# Replacements in an antibody Fv directed at a Flavobacterium NlpE-like protein

Target, NlpE-like protein from Flavobacterium: MKIFYFFTFFFFTIVGFSQEYVGQYSKKKIAKNGELFEFSLTLNNDNSYTIEIHRNLNQCNSVDEFFRGKGKWQKENKKIRFFPDLSNEKNEIDLSGATARFDSKNKKVLVFFNLISSWDLSVGMQKID

Starting Fv, with heavy (HC) and light (LC) chains each numbered sequentially: VH: QVQLVESGAEVKKPGSSVKVSCKASGGSFRKFVFSWVRQAPGQGPEWMGGIYLSLDALKYAPKFQGRVTITADDFAGTVYMELSSLRSEDTAMYYCAKADLDKGYYGLDVWGKGTTVTVSS VL: QSVLTQPPSVSAAPGQKVTISCSGSSSDFGDRDISWYQQLPGTAPKLLIYDDNKRPSGIPDRFSGSKSGTSATLGITGLQTGDEADYYCGTDESIFGASYVFGGGTKLTVL

Predicted structure:
């Protein structure tokens, strides 16, 4: 009983530290050129993540592009680190270089300071309740 | 290295306005969080407002709300602060300072040398 | 708006250690990045500590930072007469909102 309680406590403690950040985060953004971006990030309790970016040229014959990524995430102090499962598929998002932190005042906002370096894009994603 | 250079010292009459510029060189201008900070003689630094172009963020301290306007010219690499309806108590050293959150600095790691605004009746 | 409270002054002899406290008024103080600034007479503030306990390049390791609960502490060991200055804590209110706040400051006298 003590050994079982010890292992259960240790396991839940690790998961418990990440629990408040588990969920879905989203943002819609209109770029200067009129393009609509929709960002969707899911942080799962098994430390997996998925991210999707939907890009649309908000025009009559608009073209939709979807960019996707997946892997593992880890909270380190106030930062989130991403460890992508890269498969070299088309339109794959590589978050290994991303800089992300939770807002100091609002823990339901996750800020990416450099989401995709070639786009030079910063975005704050709101946790969906 | 990043440098911040404020425009020259100014002497103003009460009721007028002043516009101070801050030229940033080096680094990635849009990734900096810029702050305007003033310091009256014998007093501590007082945050006036800040701008962060990458997130379209702009905020003013409540004390200056309605009198301060902060703008930026991305192509010129320059941040501006305009303070209107000047009073004698606005006599101070005015600093621009920046943080680079992409490099993990949340502190204001680069400061200009400051510029004096004197308001005399 | 948050308030950062510092003692108005501290003093210690050369070679000794001194600590300067910074207390936050809000329940989210523990989640904030606390910075420390040194201001020598006639100069702009200089960043000593960021992200609670990190030193920028060029800051000697006799300057240290820590945070516990609703209080942050700047530690200075091996005090020198050149350390006589005003010291300010600072923190962001919200990164997303580009806002900041300073403490009232602490005058360090080296006796």
């Amino acid at each position: 009983m003590k050994i079982f309680y010890f292992f259960t406590f240790f396991f839940f403690t690790i998961v418990g530290f990440s629990q408040e950040y588990v969920g879905q985060y989203s943002k819609k953004k209109i770029a200067k050129n009129g393009e609509l971006f929709e960002f969707s990030l899911t942080l799962n309790n098994d430390n997996s993540y998925t991210i999707e970016i939907h890009r649309n040229l908000n025009q009559c014959n608009s073209v939709d592009e979807f960019f996707r990524g997946k892997g593992k995430w880890q909270k380190e102090n106030k930062k989130i680190r991403f460890f992508p499962d890269l498969s070299n598929e088309k339109n794959e998002i590589d978050l290994s270089g991303a800089t992300a932190r939770f807002d100091s005042k609002n823990k339901k906002v996750l800020v990416f300071f450099n989401l995709i370096s070639s786009w030079d894009l910063s975005v704050g994603m709101q946790k969906i309740d | 290295q990043v440098q911040l250079v404020e425009s020259g010292a100014e002497v103003k009459k009460p009721g007028s306005s002043v516009k101070v510029s801050c030229k940033a060189s080096g680094g990635s201008f849009r990734k900096f969080v810029f702050s305007w900070v003033r310091q009256a003689p014998g007093q501590g630094p007082e945050w006036m407002g800040g701008i962060y172009l990458s997130l379209d963020a702009l905020k003013y301290a409540p004390k200056f709300q309605g009198r301060v306007t902060i703008t930026a010219d991305d192509f010129a690499g320059t941040v501006y602060m305009e303070l209107s309806s000047l009073r004698s108590e606005d006599t101070a050293m005015y600093y621009c300072a920046k943080a680079d959150l992409d490099k993990g600095y949340y502190g204001l790691d680069v400061w200009g040398k400051g510029t004096t605004v004197t308001v005399s009746s | 708006q948050s308030v950062l409270t510092q003692p108005p002054s501290v003093s210690a002899a050369p070679g000794q250690k001194v600590t300067i406290s910074c207390s936050g008024s809000s329940s989210d103080f523990g989640d904030r990045d606390i910075s420390w600034y040194q201001q020598l007479p006639g100069t702009a503030p200089k960043l000593l500590i960021y992200d609670d306990n990190k030193r920028p390049s060029g800051i000697p390791d006799r300057f240290s930072g820590s945070k516990s609960g609703t209080s942050a502490t700047l530690g200075i060991t091996g005090l020198q007469t050149g350390d006589e200055a005003d010291y300010y804590c600072g923190t962001d209110e919200s990164i997303f909102g580009a806002s900041y706040v300073f403490g009232g400051g602490t005058k360090l006298t080296v006796l």

All structures and outcomes were computed predictions, unconfirmed by experiment.

## HC Y106F + LC D51N + LC D52E

This mutant was flagged as leaving predicted affinity about level with the starting baseline. In CDR-H3, HC F106 still packed against target R101 and F113 but lost the tyrosine's hydrogen bond to R101. In CDR-L2, LC N51 replaced a salt bridge to target K78 with a hydrogen bond, while LC E52 preserved the neighboring bridge. Conservative replacements appeared tolerable together, but none was kept.

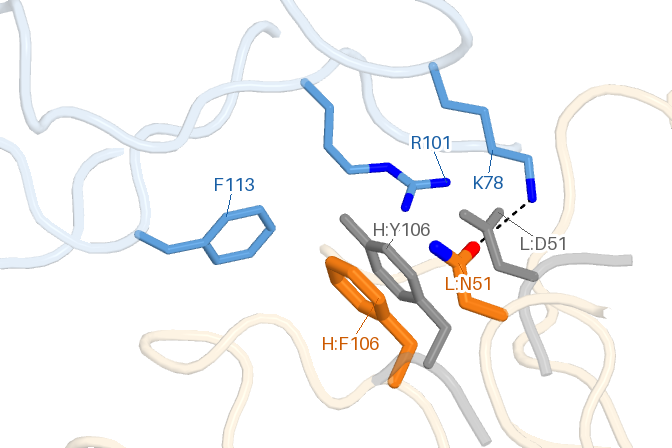
HC Y106F and LC D51N beside target K78, R101 and F113, with old side chains gray, new ones orange and target residues blue. These views use one predicted model apiece and draw its polar contacts as dashes; the description keeps to bonds found in a majority of the models.

## LC I95R

For LC I95R, the predicted binding verdict was strongly unfavorable. The CDR-L3 isoleucine had rested against target F113 and made a backbone hydrogen bond to target D103. The mutant could not be placed reliably, perhaps because a long, charged side chain suited this hydrophobic contact poorly.

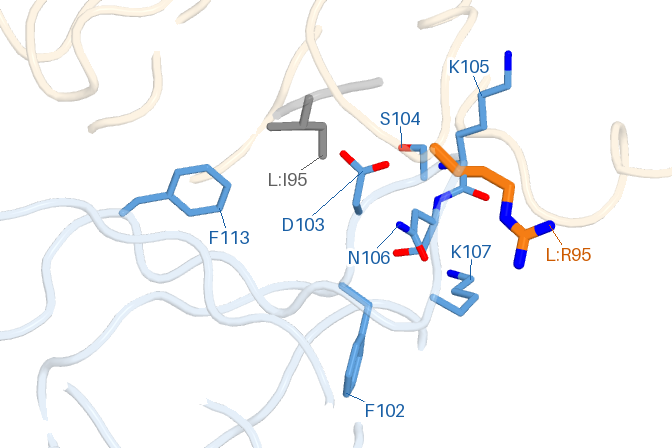
LC I95R overlaid on the baseline pose, with target F102 through K107 and F113.

## LC D31Y

LC D31Y was annotated as sharply reducing predicted affinity. The CDR-L1 aspartate had lain against target K107, and no dependable binding mode emerged with tyrosine. Either the loss of negative charge beside a lysine or the ring's bulk could have been responsible.

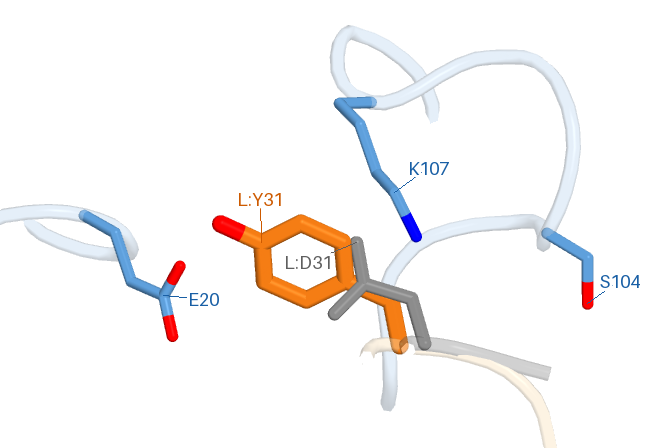
LC D31Y with target E20, S104 and K107.

## HC Y106E + LC D51N + LC S94A

This combination was flagged for a large predicted affinity loss. In the baseline, HC Y106 had engaged target R101 and F113, LC D51 had paired with target K78, and LC S94 in CDR-L3 had hydrogen-bonded to target D103. The mutant's placement was uncertain. Since LC D51N had been tolerated in another combination, the missing ring or serine hydroxyl seemed the likelier cause, though neither was isolated.

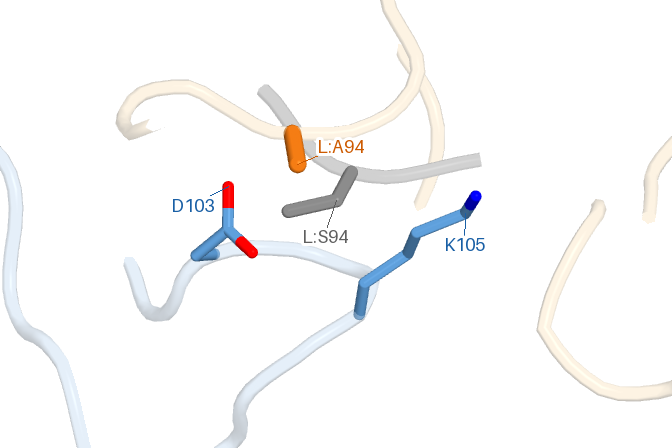
LC S94A with target D103 and K105.

## HC Y106R

The computed binding verdict on HC Y106R was strongly unfavorable. Tyrosine had packed against target R101 and F113 and hydrogen-bonded to the former, whereas arginine yielded no reliable complex. With phenylalanine tolerated earlier, this suggested a need for an aromatic ring, and possibly repulsion between the new arginine and target R101.

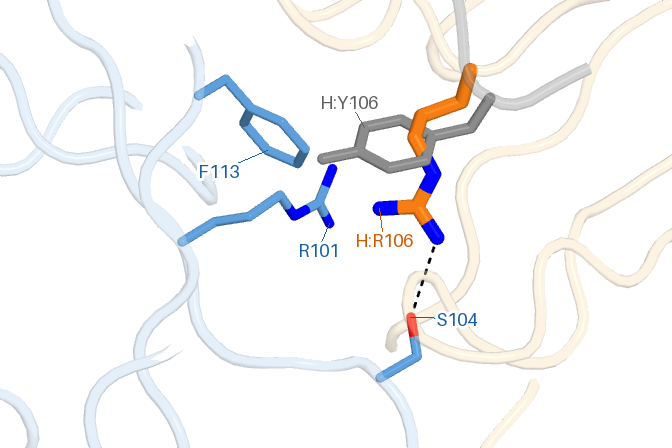
HC Y106R with target R101, S104 and F113.

## LC E93V

The annotation for LC E93V was a steep fall in expected affinity. This CDR-L3 glutamate had only grazed target S104 and K105, yet the valine mutant had no well-defined pose. Such light contacts did not explain the loss, which might have involved loop conformation or overall charge.

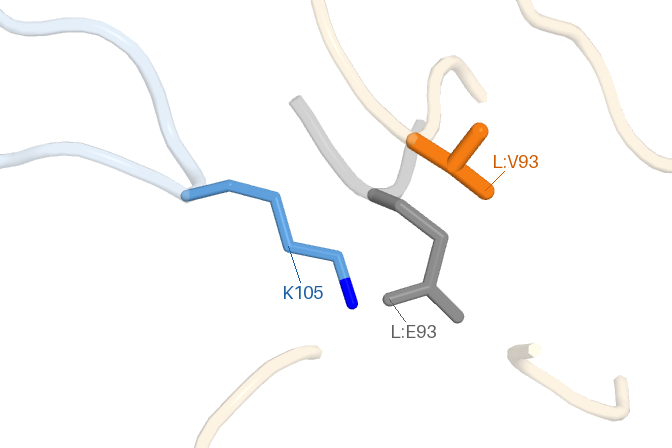
LC E93V with target K105.

## LC D51S

LC D51S was flagged for a large loss of modelled affinity. Aspartate had formed a salt bridge with target K78, while serine made no persistent target contact. The asparagine tried earlier had retained a hydrogen bond, so reaching the lysine may have mattered more than carrying a charge.

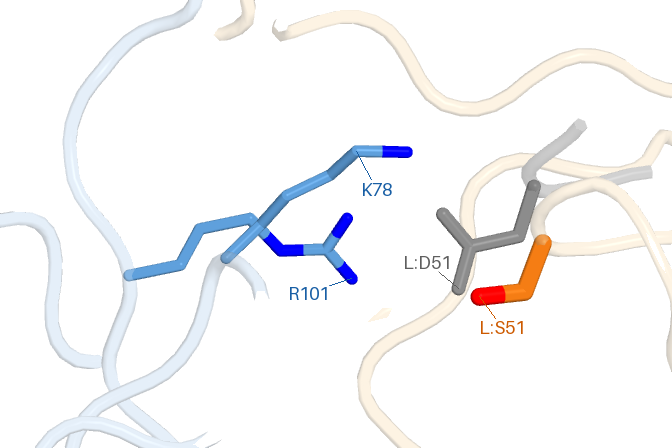
LC D51S with target K78 and R101.

## LC F96W

For LC F96W, the predicted binding verdict was unfavorable. The CDR-L3 tryptophan kept the backbone hydrogen bond to target D103 and the packing against D103 and G124, and also reached target V109. However, HC K31 lost its salt bridge to target D120, and LC R32 came near the like-charged target K105. The larger ring may have shifted the Fv at the expense of other contacts.

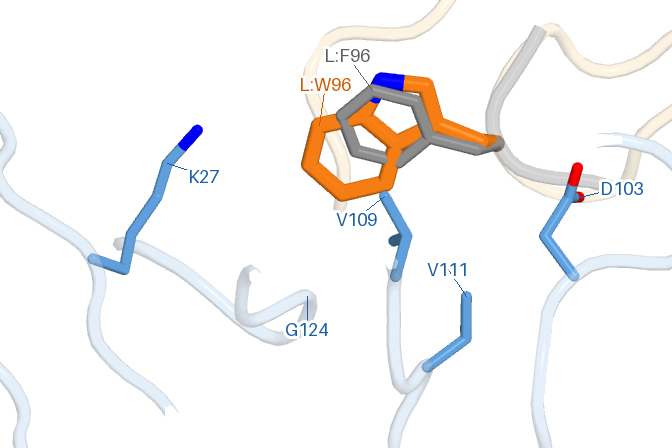
LC F96W with target K27, D103, V109, V111 and G124.

## HC L101A + LC D33Q + LC I95F

This mutant was annotated as greatly reducing computed affinity. HC L101 in CDR-H3 and LC I95 had both contacted target F113, and LC D33 in CDR-L1 had formed salt bridges with target K78 and R101. No trustworthy pose remained. Hydrophobic fit and charge pairing changed together, so their effects could not be separated. The starting Fv remained the baseline.

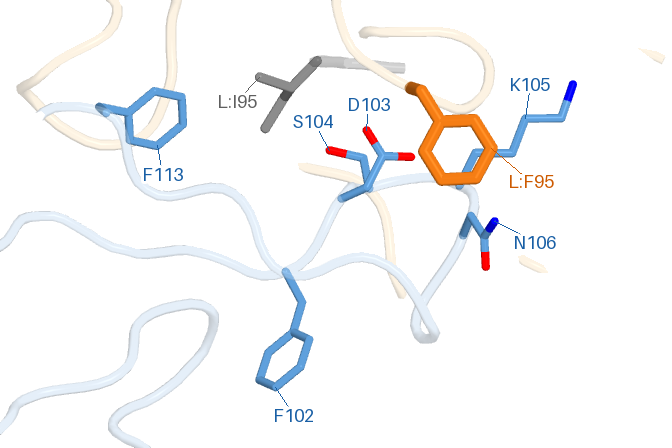
LC I95F overlaid on the baseline pose, with target F102 through N106 and F113.

## LC G97E

LC G97E was flagged for a predicted affinity gain. The CDR-L3 glycine had made no lasting target contact, whereas glutamate formed a salt bridge with target K105, the probable source of the benefit. Elsewhere, HC Y52 gained a hydrogen bond to target S122, LC D51 paired with target K79, and LC S94 packed against target K105, although HC K31 lost its bridge to target D120. This mutant became the baseline.

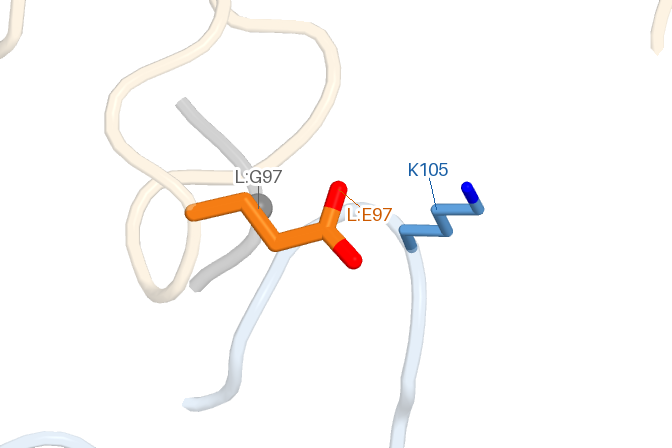
LC G97E with target K105.

## LC D28N

The modelled binding verdict on LC D28N was neutral. The CDR-L1 aspartate had only brushed target S104 and K107, and asparagine added a hydrogen bond to the S104 backbone. HC Y52 and HC L55 gained packing against target F113 and V111, respectively, while LC D51 lost its bridge to target K79. These shifts may have offset one another, and the replacement was not retained.

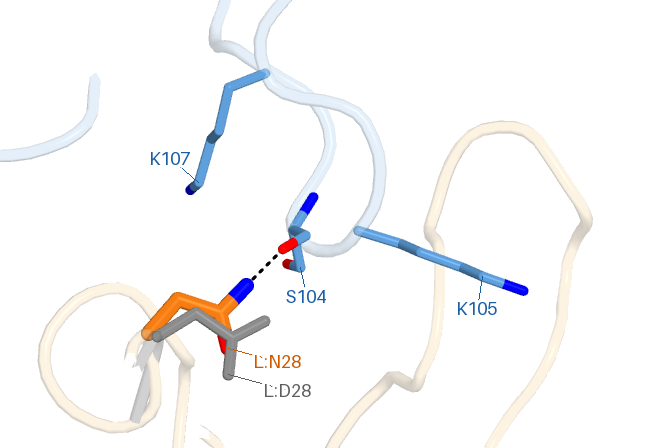
LC D28N with target S104, K105 and K107.

## HC A57S + LC D28N + LC R32D

The prediction annotated this combination as affinity-reducing. HC position 57 in CDR-H2 made no consistent contact with either side chain, and LC position 28 stayed peripheral. LC R32 in CDR-L1 had made a backbone hydrogen bond to target K78 and packed against target S104, but aspartate scarcely reached K78. LC D52 also lost its bridge to that lysine. Despite new contacts elsewhere, this implicated LC R32D without isolating it.

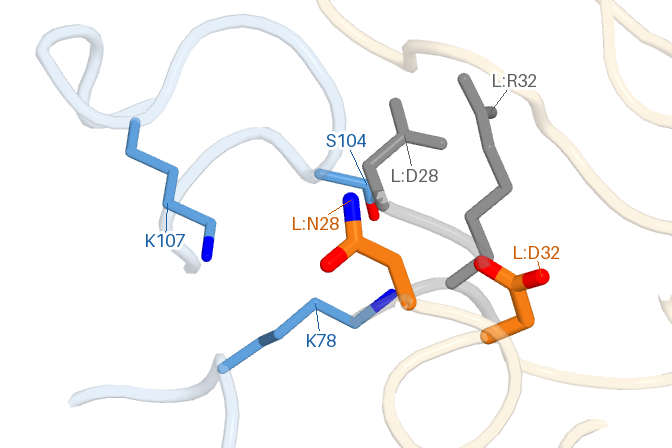
LC R32D and LC D28N with target K78, S104 and K107.

## HC D102Y + LC D28S + LC E93Q

This mutant was flagged as making little difference to predicted affinity. In CDR-H3, HC Y102 turned marginal contacts into packing against target N114 and a hydrogen bond to target S122. LC S28 lost the aspartate's faint contacts, while LC Q93 still skimmed target S104 and K105. Given the earlier valine result, LC position 93 seemed to need a polar or unbranched side chain more than a charge. The baseline was unchanged.

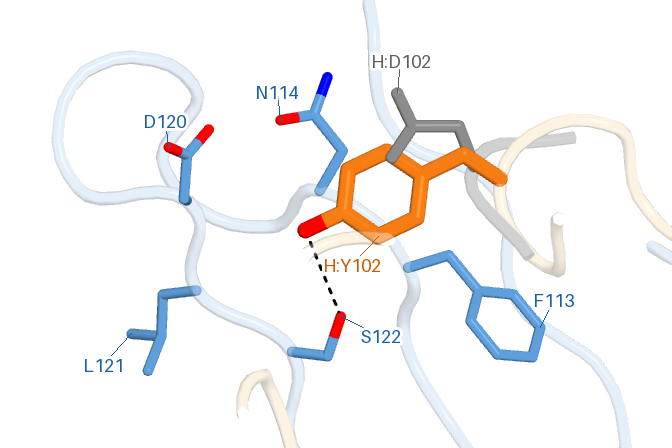
HC D102Y with target F113, N114, D120, L121 and S122.

## HC L101P + LC I95V

For this pair, the predicted binding verdict was favorable. Both smaller residues stayed against target F113, and LC V95 kept the backbone hydrogen bond to target D103 while losing contact with target R101. HC Y52, HC L55 and HC Y106 gained packing against target F113, V111 and R101, respectively, as polar contacts to target S122, K107 and K79 were lost. Proline may have stiffened CDR-H3, but neither replacement was tested alone. Both entered the baseline.

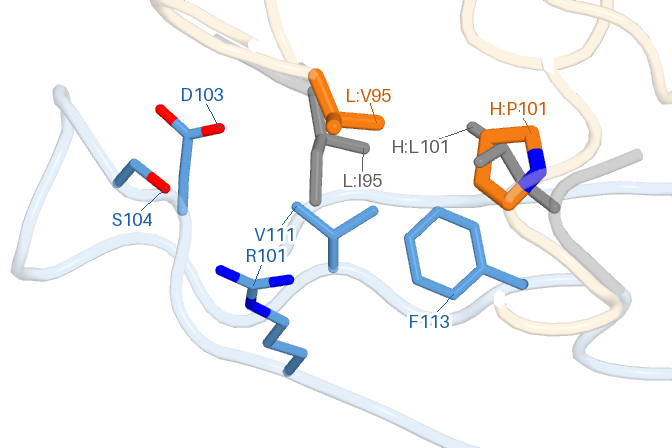
LC I95V and HC L101P with target R101, D103, S104, V111 and F113.

## HC D102A + LC V95I + LC F96Y

This combination was annotated as enhancing computed affinity. HC A102 and the restored LC I95 contacted target F113, as their predecessors had. LC Y96 preserved the phenylalanine's contacts with target D103, N106, V109, V111 and G124 and added a hydrogen bond to target K27. LC D92 also gained a salt bridge with target R101. The added hydroxyl was a plausible contributor, as was removing an acid beside target F113, but credit could not be assigned. All three replacements were carried forward.

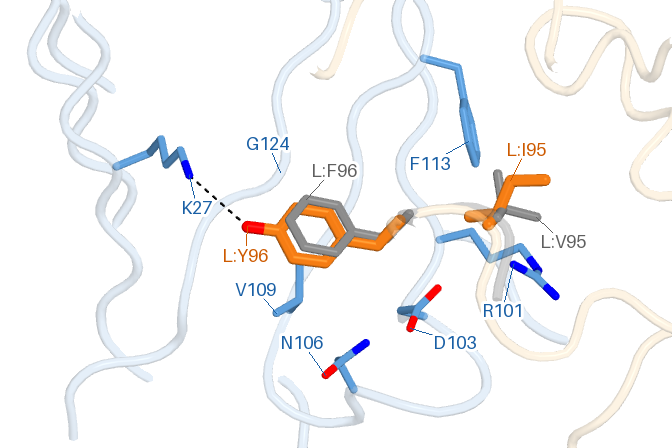
LC F96Y and LC V95I with target K27, R101, D103, N106, V109, F113 and G124.

## LC G30N + LC S94E + LC Y96V

This mutant was flagged for a large drop in expected affinity. In CDR-L1, LC N30 lost the glycine's slight contact with target K78. LC E94 gave up the serine's hydrogen bonds to target D103 and N106 and put a negative charge beside D103. LC V96 kept only the backbone hydrogen bond, losing the ring's packing and its bond to target K27. Repulsion and lost packing were both plausible causes, and the baseline stood.

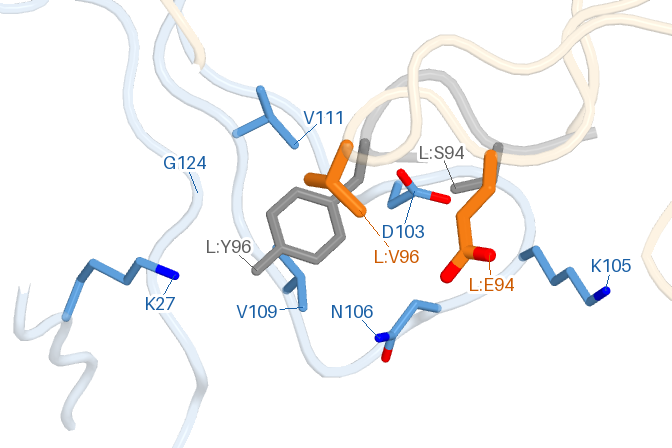
LC Y96V and LC S94E with target K27, D103, K105, N106, V109, V111 and G124.

## Final design and what the predictions favored

The best design carried HC L101P + HC D102A + LC F96Y + LC G97E and was predicted to bind far better than the starting Fv.

Final sequence: VH: QVQLVESGAEVKKPGSSVKVSCKASGGSFRKFVFSWVRQAPGQGPEWMGGIYLSLDALKYAPKFQGRVTITADDFAGTVYMELSSLRSEDTAMYYCAKADPAKGYYGLDVWGKGTTVTVSS VL: QSVLTQPPSVSAAPGQKVTISCSGSSSDFGDRDISWYQQLPGTAPKLLIYDDNKRPSGIPDRFSGSKSGTSATLGITGLQTGDEADYYCGTDESIYEASYVFGGGTKLTVL

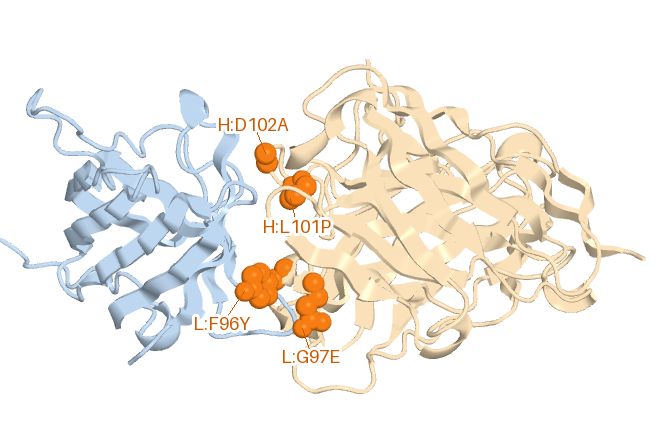
The final complex, with the target pale blue, the binder pale orange and side chains differing from the start as orange spheres.

The predictions favored a binder that covered the target's exposed hydrophobic residues and met the surrounding basic ones with well-placed acids. Around target F113, they favored an aromatic ring at HC 106, compact nonpolar residues at HC 101 and 102 (proline and alanine in the best design), and isoleucine or valine at LC 95. Tyrosine at LC 96 covered target V109, V111 and G124 while reaching K27. Target D103 was held by backbone hydrogen bonds from LC 95 and 96 and by a small hydroxyl side chain at LC 94.

Acids at LC 33, 52, 92 and 97 paired with target K78, R101 and K105, with LC G97E the only gain traced to a single replacement. The predictions also favored keeping aspartate at LC 31, aspartate or possibly asparagine at LC 51, and glutamate or possibly glutamine at LC 93, although these side chains made no prominent contacts in the final complex.

The predictions disfavored arginine at HC 106 or LC 95, tryptophan at LC 96, tyrosine at LC 31, serine at LC 51 and valine at LC 93. On evidence from combined replacements only, they also argued against removing the ring at LC 96 or adding acids at HC 106, LC 32 or LC 94. Added negative charge appeared useful where it reached a basic partner without displacing an existing side-chain contact.